Side-chain swaps in an antibody Fv against a bacterial virulence factor domain-containing protein

Target, a bacterial virulence factor domain-containing protein (possibly one domain of it): MAEYKILYWKDIPAQIKVFEGRRPISYPLPTIFQEEIDRIAMEQGILDSNKYLEYWHWTERAERNGTAAEVINALVKEFEEKFPNL

Starting Fv, with heavy chain (HC) and light chain (LC) each numbered sequentially: VH: QVQLVQSGAEVKKPGASVKVSCKASGYTFTRFVLNWVRQATGQGLEWMGGMLPLIDLTGYAQKFQGRVTMTTNTAISTAYMELSSLRSEDTAVYYCVRRILGARLALLGDQDAPWGQGTLVTVSS VL: QSVLTQPPSASGTPGQRVTISCSGSSSNIGSYYVSWYQQLPGTAPKLLIYSNNKRPSGVPDRFSGSKSGTSASLAIGGLQSEDEADYYCAAWDRRSYLEWVFGGGTRLTVL

Backbone model:
């Protein structure tokens, strides 16, 4: 069992944090997700640092069977399937 | 006045770890990215990673994945960089550097990018 | 290997104009603003140019920057002996979050 949480900007995922032992593992999603965040922020005029920062949020911690690496790989695949047009 | 004050020089043996601190003042600590950049003698600048405390956002350079940990203590506005499994090629001056984060950073008018004074870490047997 | 490419050295005589190039890619200079840092011997780097072509307070107007496509340039006019330093270009890179990339540095010698 590994605990994890997801970092979002609005509804676009950006990073996975996995808790295995005492040291969490931070894993950035593929660059296409950052590119989408940048595109949406520019399109909607969210350019001020304070306003931009307000849209970042972590989910609540969740649990999933597997090692940290297995959980990360599964989550990345699920996100890529959820956002196929990126 | 924005200031970044780093901990003092360290001498370490191969295989050890080092933890460098960076105490910040003069700004809202949690709302800016704090980067760690190192420079070996006679060499260029090398980004190691950065952290935005407000949302616990961390990014590490691929070269240092698994060896570097960046943390903060927001109560005392202090950032830490810990590098493990030291080798002689890790001998360098380590800097903390403040940067702003926003969409495409290029749209921000932040003309202030303060660096810490640097921390020499020497790894020798 | 630096992500951004700079010439390793440059030189000029007092009063001359010197240009230092910086070459990147679409993931960095092509997408984000360029900054330049001056590093005098034995000191931390100091911000010289931000947002491609803007100078912080206290930086003389003989320093100027420009960007075209995936390349950037630092120009130093009216070269002075105190300009002898290492110069680095830098940019954000969208390959991963928070990634910051540097040029290999240019050692400027004032003859």

Every structure and binding outcome here comes from prediction, and none has been measured.

1. Q: What does HC I55T, in CDR-H2, do to the starting design? A: It is predicted to impair binding. HC I55 rests against target L7 and W56 and makes a backbone hydrogen bond with target W58. The mutant cannot be placed reliably on the target, so its contacts are unknown. Threonine is smaller and more polar, and probably suits this hydrophobic patch less well. The starting design remains the baseline.

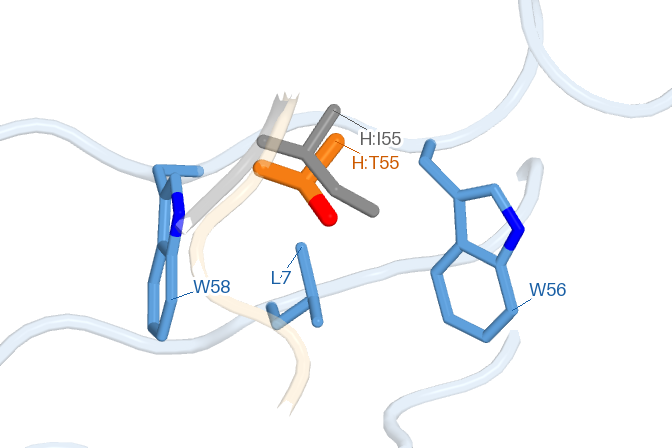
HC I55T beside target L7, W56 and W58, with the old side chain gray, the new one orange and target residues blue. These views use one predicted model apiece and draw its polar contacts as dashes; the discussion ignores those that don't recur across predictions.

2. Q: How does HC L57D, in the same loop, fare? A: Predicted affinity is about the same, and the swap is not kept. Leucine only grazes target L7 and Q15, whereas aspartate forms a salt bridge with target K17 and lies against target W58. The pose also shifts: LC Y32 reaches target D38, for example, while HC I55 leaves target L7. The gains and losses may cancel.

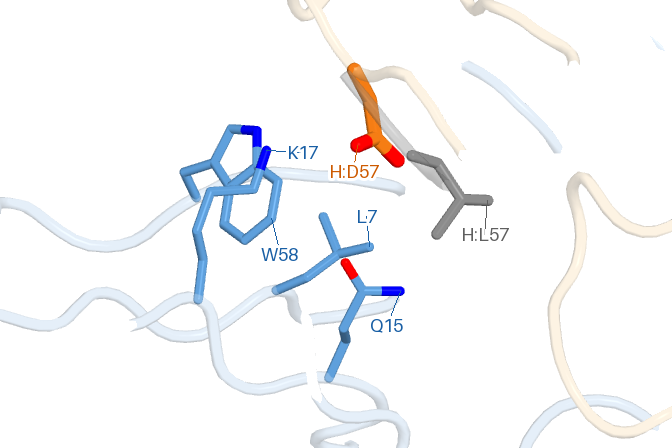
HC L57D with target L7, Q15, K17 and W58.

3. Q: What follows from HC I100K/A103P in CDR-H3? A: The pair is predicted to improve binding, and it becomes the baseline. HC 100 touches target S49 as either residue. At HC 103, alanine meets only target Y52, while proline also fits against target A41 and L47. HC R31 gains a hydrogen bond to the backbone of target N50. The proline ring plausibly fills a hydrophobic recess and steadies the loop, though this mutant cannot separate the two swaps.

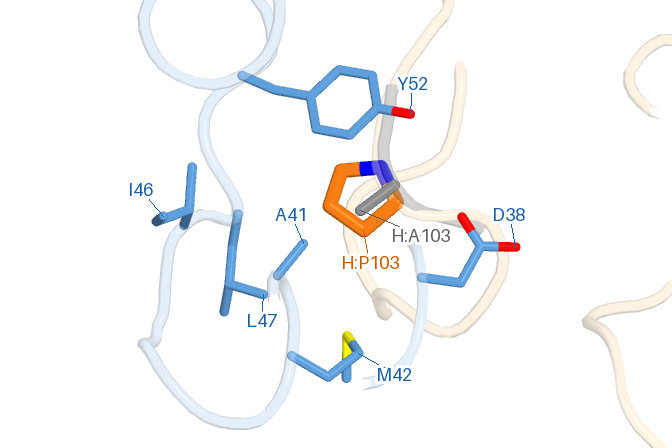
HC A103P with target residues including A41, L47 and Y52.

4. Q: What is the effect of HC T58I/L108R, spanning CDR-H2 and CDR-H3? A: Predicted binding hardly changes, so the baseline stays. HC 58 goes from brushing target Q15 to making a backbone hydrogen bond with it, and HC L57 and LC Y97 add contacts. At HC 108, arginine gives up leucine's contact with target L47 and finds no lasting partner. These changes may be minor or may offset each other.

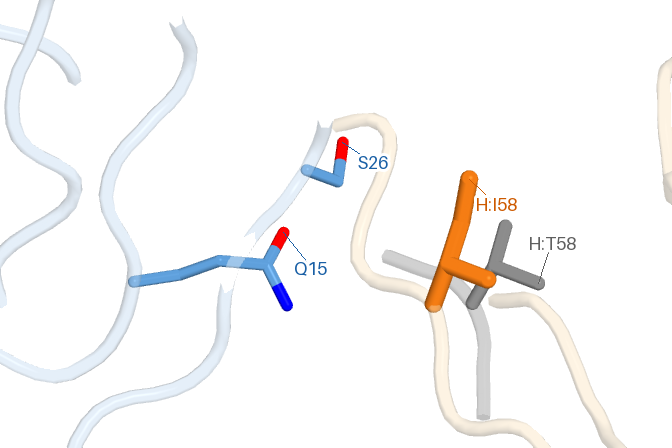
HC T58I with target Q15 and S26.

5. Q: How do HC G102V/LC R95E, one in each CDR3, compare with the baseline? A: Together they are predicted to be harmless but no help, and neither is kept. HC G102 skims target Y52, while valine leans on target S49. LC 95 scarcely reaches target T31 with either charge, which suggests that it lies at the edge of the interface.

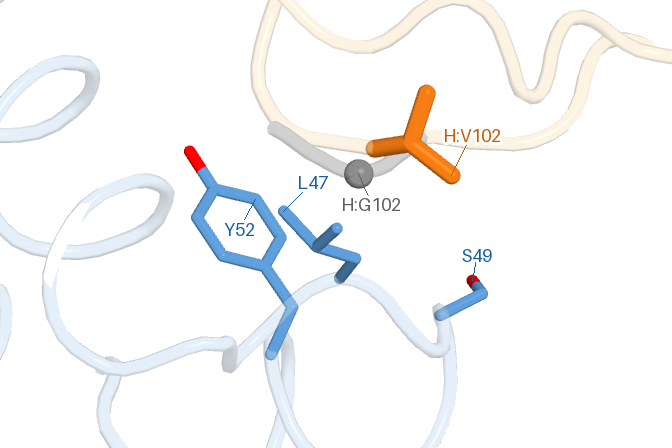
HC G102V with target L47, S49 and Y52.

6. Q: What happens with HC G102K/P103M? A: This mutant is predicted to bind worse and is set aside. Methionine keeps target Y52 but loses proline's contacts with target A41 and L47, and lysine only grazes target Q34 and Y52. Nearby, HC K100 leaves target S49, and HC L101 loses its backbone hydrogen bond to that residue. The long side chains may unseat the loop, but either swap could be responsible.

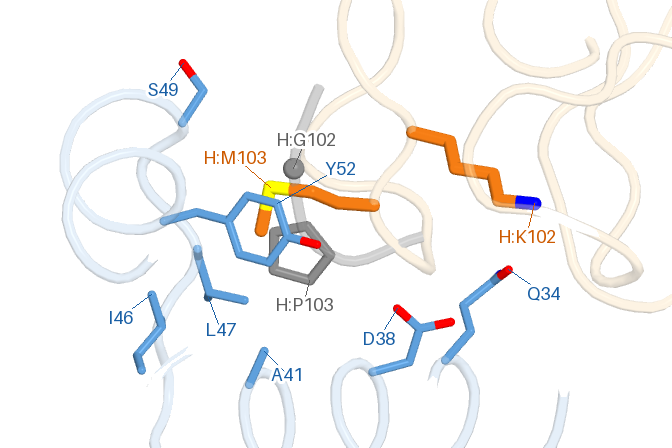
HC G102K/P103M with target residues including A41, L47, S49 and Y52.

7. Q: What does HC L105R, further along CDR-H3, bring? A: It brings a predicted gain and joins the baseline. Leucine lies against target D38 and M42, while arginine keeps only M42. Packing is also lost between HC K100 and target S49 and between HC R104 and target D38, so the contacts do not explain the result. A positive charge may simply suit the target helix that carries E35 and D38.

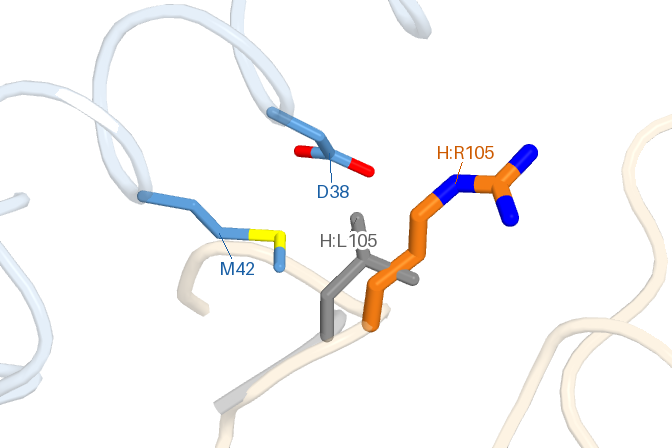
HC L105R with target D38 and M42.

8. Q: How does the baseline respond to HC R104Q/R105F? A: Predicted affinity decreases sharply, and both arginines stay. HC R104 holds target D38 through a salt bridge and a backbone hydrogen bond, whereas glutamine hardly reaches it. Phenylalanine at HC 105 still meets target M42. Removing two positive charges beside an acidic helix is a likely cause, although the share of each swap is unknown.

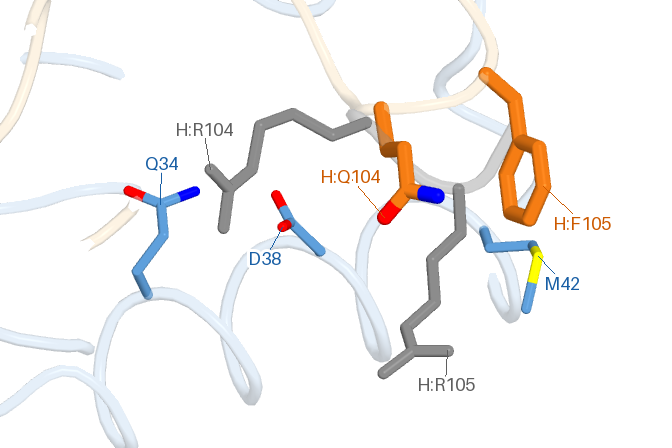
HC R104Q/R105F with target Q34, D38 and M42.

9. Q: What comes of LC Y97W in CDR-L3? A: The mutant is predicted to bind better and becomes the baseline. Tyrosine rests on target Q34. Tryptophan keeps that contact, extends to target A14, P28 and F33, and hydrogen-bonds to the backbone of target L29. Its larger ring and indole NH seem to match a nonpolar pocket edged by exposed backbone. Elsewhere, HC L57 meets target W56, HC L108 meets target L47, and LC S96 gains a backbone hydrogen bond with target Q34.

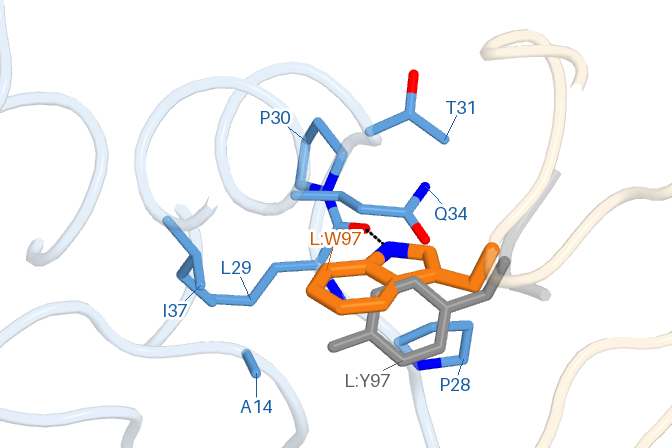
LC Y97W with target residues including A14, P28, L29 and Q34.

10. Q: Where does LC R94S/W97F leave binding? A: The result is a predicted loss, and the baseline stands. LC R94 lies along target E35 and makes a backbone hydrogen bond with target T31, but serine only brushes them. Phenylalanine touches target Q34 and W56, gives up target A14, P28 and F33, and has no side-chain donor for target L29. Either swap could account for the loss, which new CDR-H2 contacts apparently fail to offset.

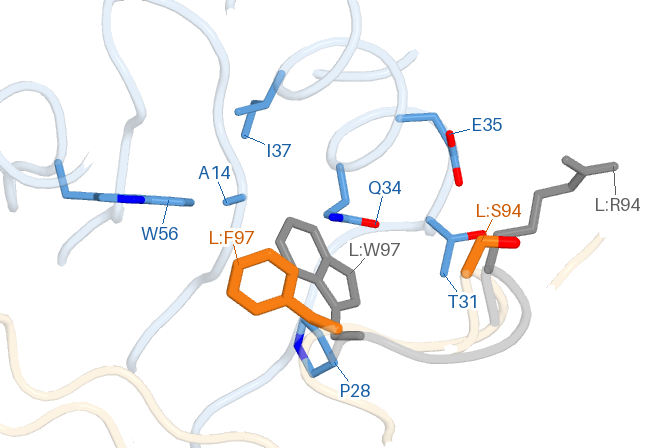
LC R94S/W97F with target residues including A14, P28, T31, Q34 and E35.

11. Q: What does HC P103G do as a single swap? A: It is predicted to impair binding severely, so proline stays. Glycine makes only glancing contact with target A41, L47 and Y52, where proline sits snugly. The neighboring arginines also rearrange, with HC R105 taking over the salt bridge to target D38 from HC R104. An emptied recess and a more flexible loop probably both contribute.

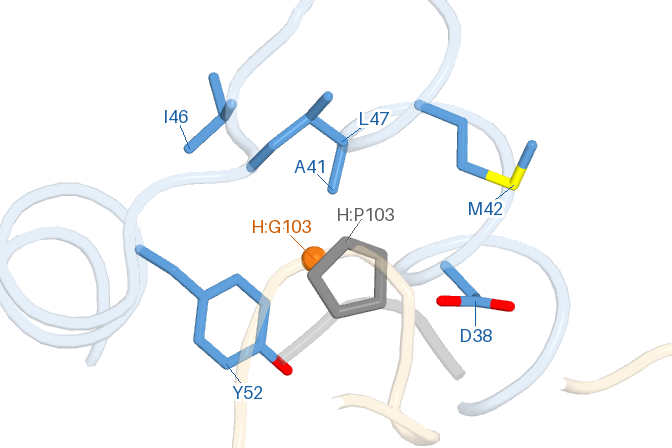
HC P103G with target residues including D38, A41, L47 and Y52.

12. Q: How does HC R104Y turn out? A: The swap is predicted to be harmful and is dropped. In this baseline, HC R104 forms salt bridges with target E35 and D38. Tyrosine touches and hydrogen-bonds to target Q34 and makes a backbone hydrogen bond with target D38, but the salt bridges are gone. HC L108 also leaves target L47. Neutral hydrogen bonds appear to be an incomplete substitute for charge here.

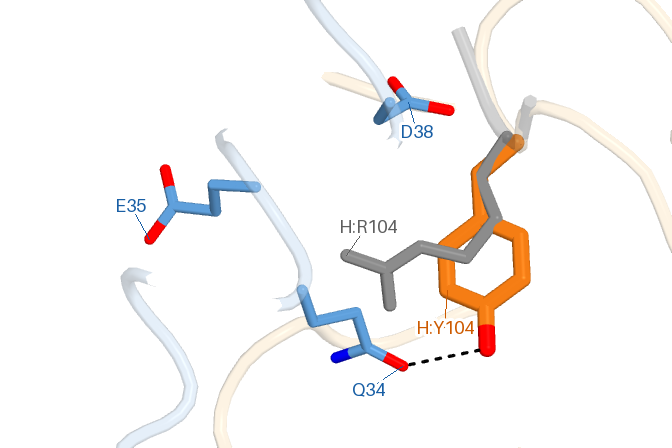
HC R104Y with target Q34, E35 and D38.

13. Q: What is the outcome of HC P103A/LC S96N? A: Predicted affinity decreases, and neither swap carries forward. Alanine only skims the target A41, L47 and Y52 surface that proline covers, and HC L108 loses target L47. LC N96 keeps serine's backbone hydrogen bond with target Q34. The contacts point toward HC 103, though an effect of the LC swap cannot be excluded.

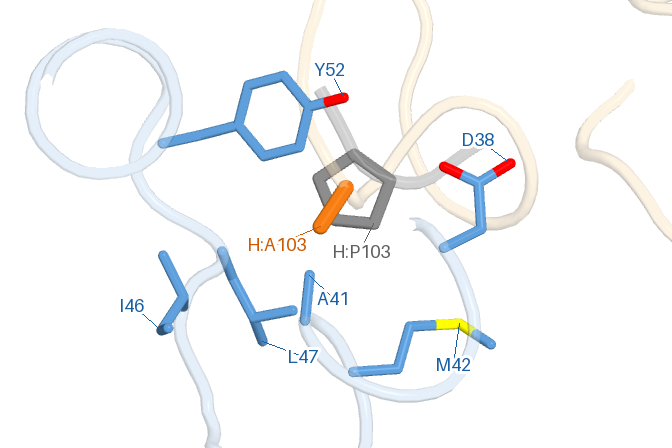
HC P103A with target residues including A41, L47 and Y52.

14. Q: What does HC L108R do on its own? A: It leaves predicted binding about level, and leucine is retained. As in mutant 4, the contact with target L47 disappears and arginine settles on nothing in its place. With no second swap to compensate, this suggests that the leucine contact contributes little.

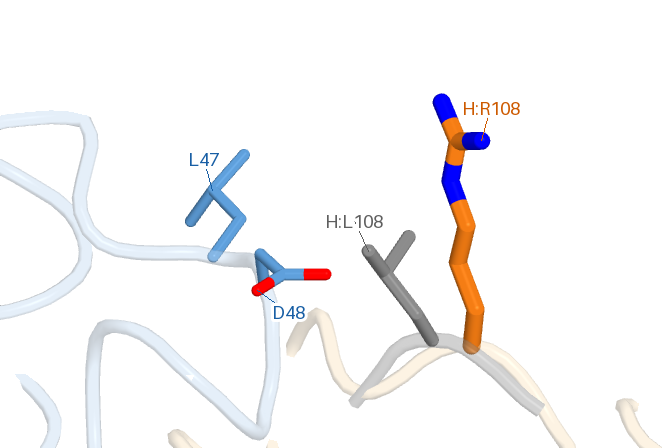
HC L108R with target L47 and D48.

15. Q: How does HC P103L compare with the baseline? A: It is predicted to bind far worse and is discarded. Leucine reaches target A41 and Y52 but misses target L47. HC L101 loses its backbone hydrogen bond with target S49, HC R104 leaves target Q34, and HC L57 leaves target W56. Since both smaller and larger replacements give predicted losses, proline's compact shape and constrained backbone probably matter more than hydrophobicity alone.

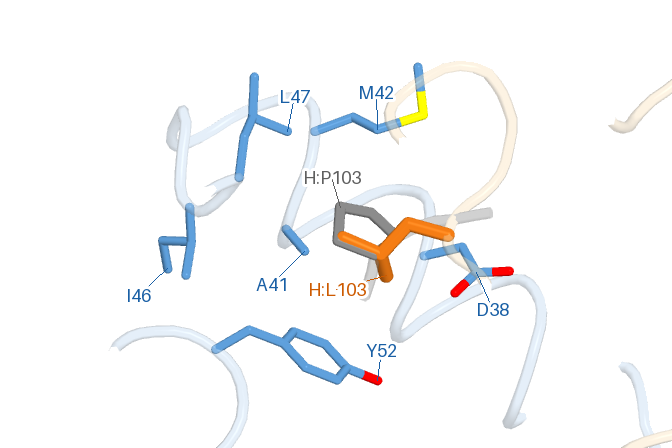
HC P103L with target residues including A41, L47 and Y52.

16. Q: What results from HC A106F in CDR-H3? A: A large predicted loss results, so alanine stays. Phenylalanine keeps alanine's contact with target M42 and adds target L47. Around it, however, HC R104 loses its salt bridge with target D38, HC R105 leaves target M42, and HC L108 leaves target L47. The bulky ring seems to gain its contact by displacing its neighbors.

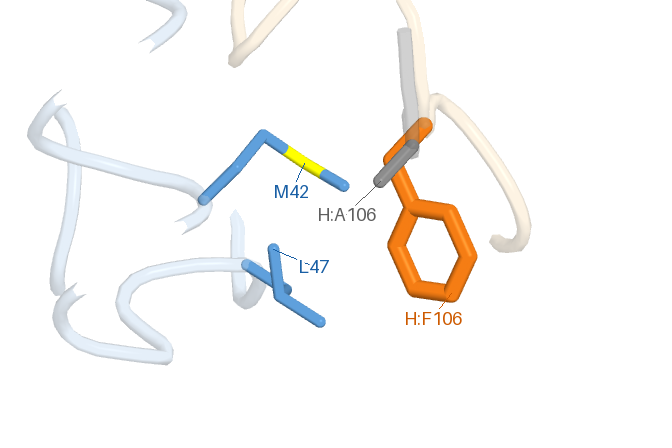
HC A106F with target M42 and L47.

17. Q: What happens with HC L108T? A: It is predicted to be harmless, with no gain to change the baseline. Threonine loses leucine's contact with target L47 and forms no stable replacement. A small polar residue and a long charged one thus behave alike at HC 108, which points to a tolerant position.

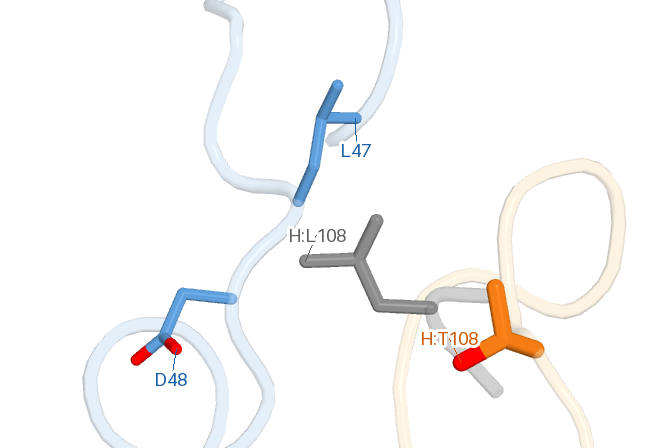
HC L108T with target L47 and D48.

18. Q: What is the effect of HC G102D? A: Predicted affinity decreases steeply, and glycine is kept. Glycine grazes target D38 and Y52, while aspartate rests on target S49. HC L57 loses target L7 and W56, and HC R104 leaves target Q34, although some contacts form elsewhere. Valine also meets target S49 and is tolerated in mutant 5, albeit with a second swap and an earlier baseline. Negative charge near target D38 and D48 is therefore a likelier cause than size alone.

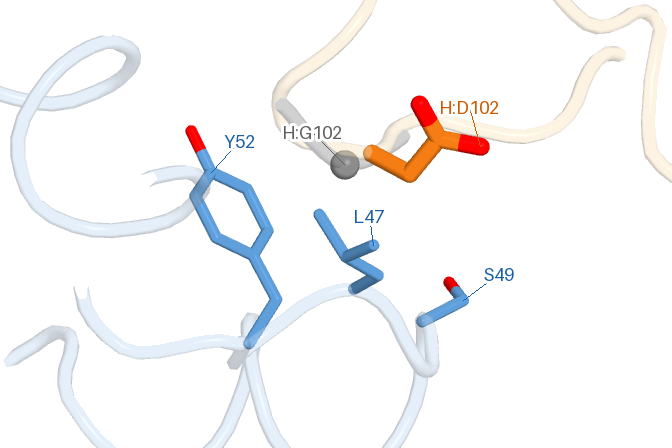
HC G102D with target L47, S49 and Y52.

The best design overall is mutant 9, which carries HC I100K/A103P/L105R and LC Y97W. It is predicted to bind far better than the starting design, and its interface is modelled with confidence.

Final Fv: VH: QVQLVQSGAEVKKPGASVKVSCKASGYTFTRFVLNWVRQATGQGLEWMGGMLPLIDLTGYAQKFQGRVTMTTNTAISTAYMELSSLRSEDTAVYYCVRRKLGPRRALLGDQDAPWGQGTLVTVSS VL: QSVLTQPPSASGTPGQRVTISCSGSSSNIGSYYVSWYQQLPGTAPKLLIYSNNKRPSGVPDRFSGSKSGTSASLAIGGLQSEDEADYYCAAWDRRSWLEWVFGGGTRLTVL

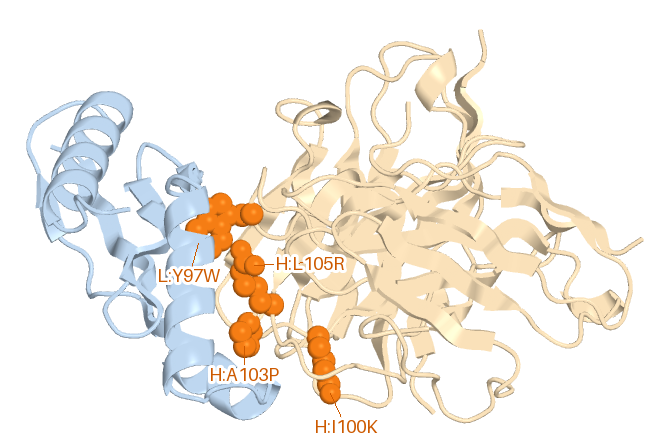
The final complex, with the target pale blue, the binder pale orange and the side chains that differ from the start as orange spheres.

The predictions favor a CDR-H3 that combines close fit with positive charge. Proline at HC 103 suits the recess formed by target A41, L47 and Y52, with HC L101 engaging target S49 and Y52 beside it. Arginines at HC 104 and 105 pair with the acidic helix bearing target E35 and D38, and a small alanine at HC 106 fits against target M42. HC K100 is carried along, but its own effect is never isolated.

Beyond that loop, the predictions favor tryptophan at LC 97, covering target A14, P28, F33 and Q34 and hydrogen-bonding to the backbone of target L29. They also favor hydrophobic isoleucine over threonine at HC 55, against target L7 and W56. LC R94 may help, though it is changed only in a pair. HC 57, HC 108 and LC 95 tolerate the swaps tried.

The predictions argue against replacing HC P103, removing the charge at HC 104, placing an acid at HC 102, adding bulk at HC 106 or shrinking the ring at LC 97. An added contact is no guarantee of a predicted gain on this target, especially when it disturbs the contacts around it.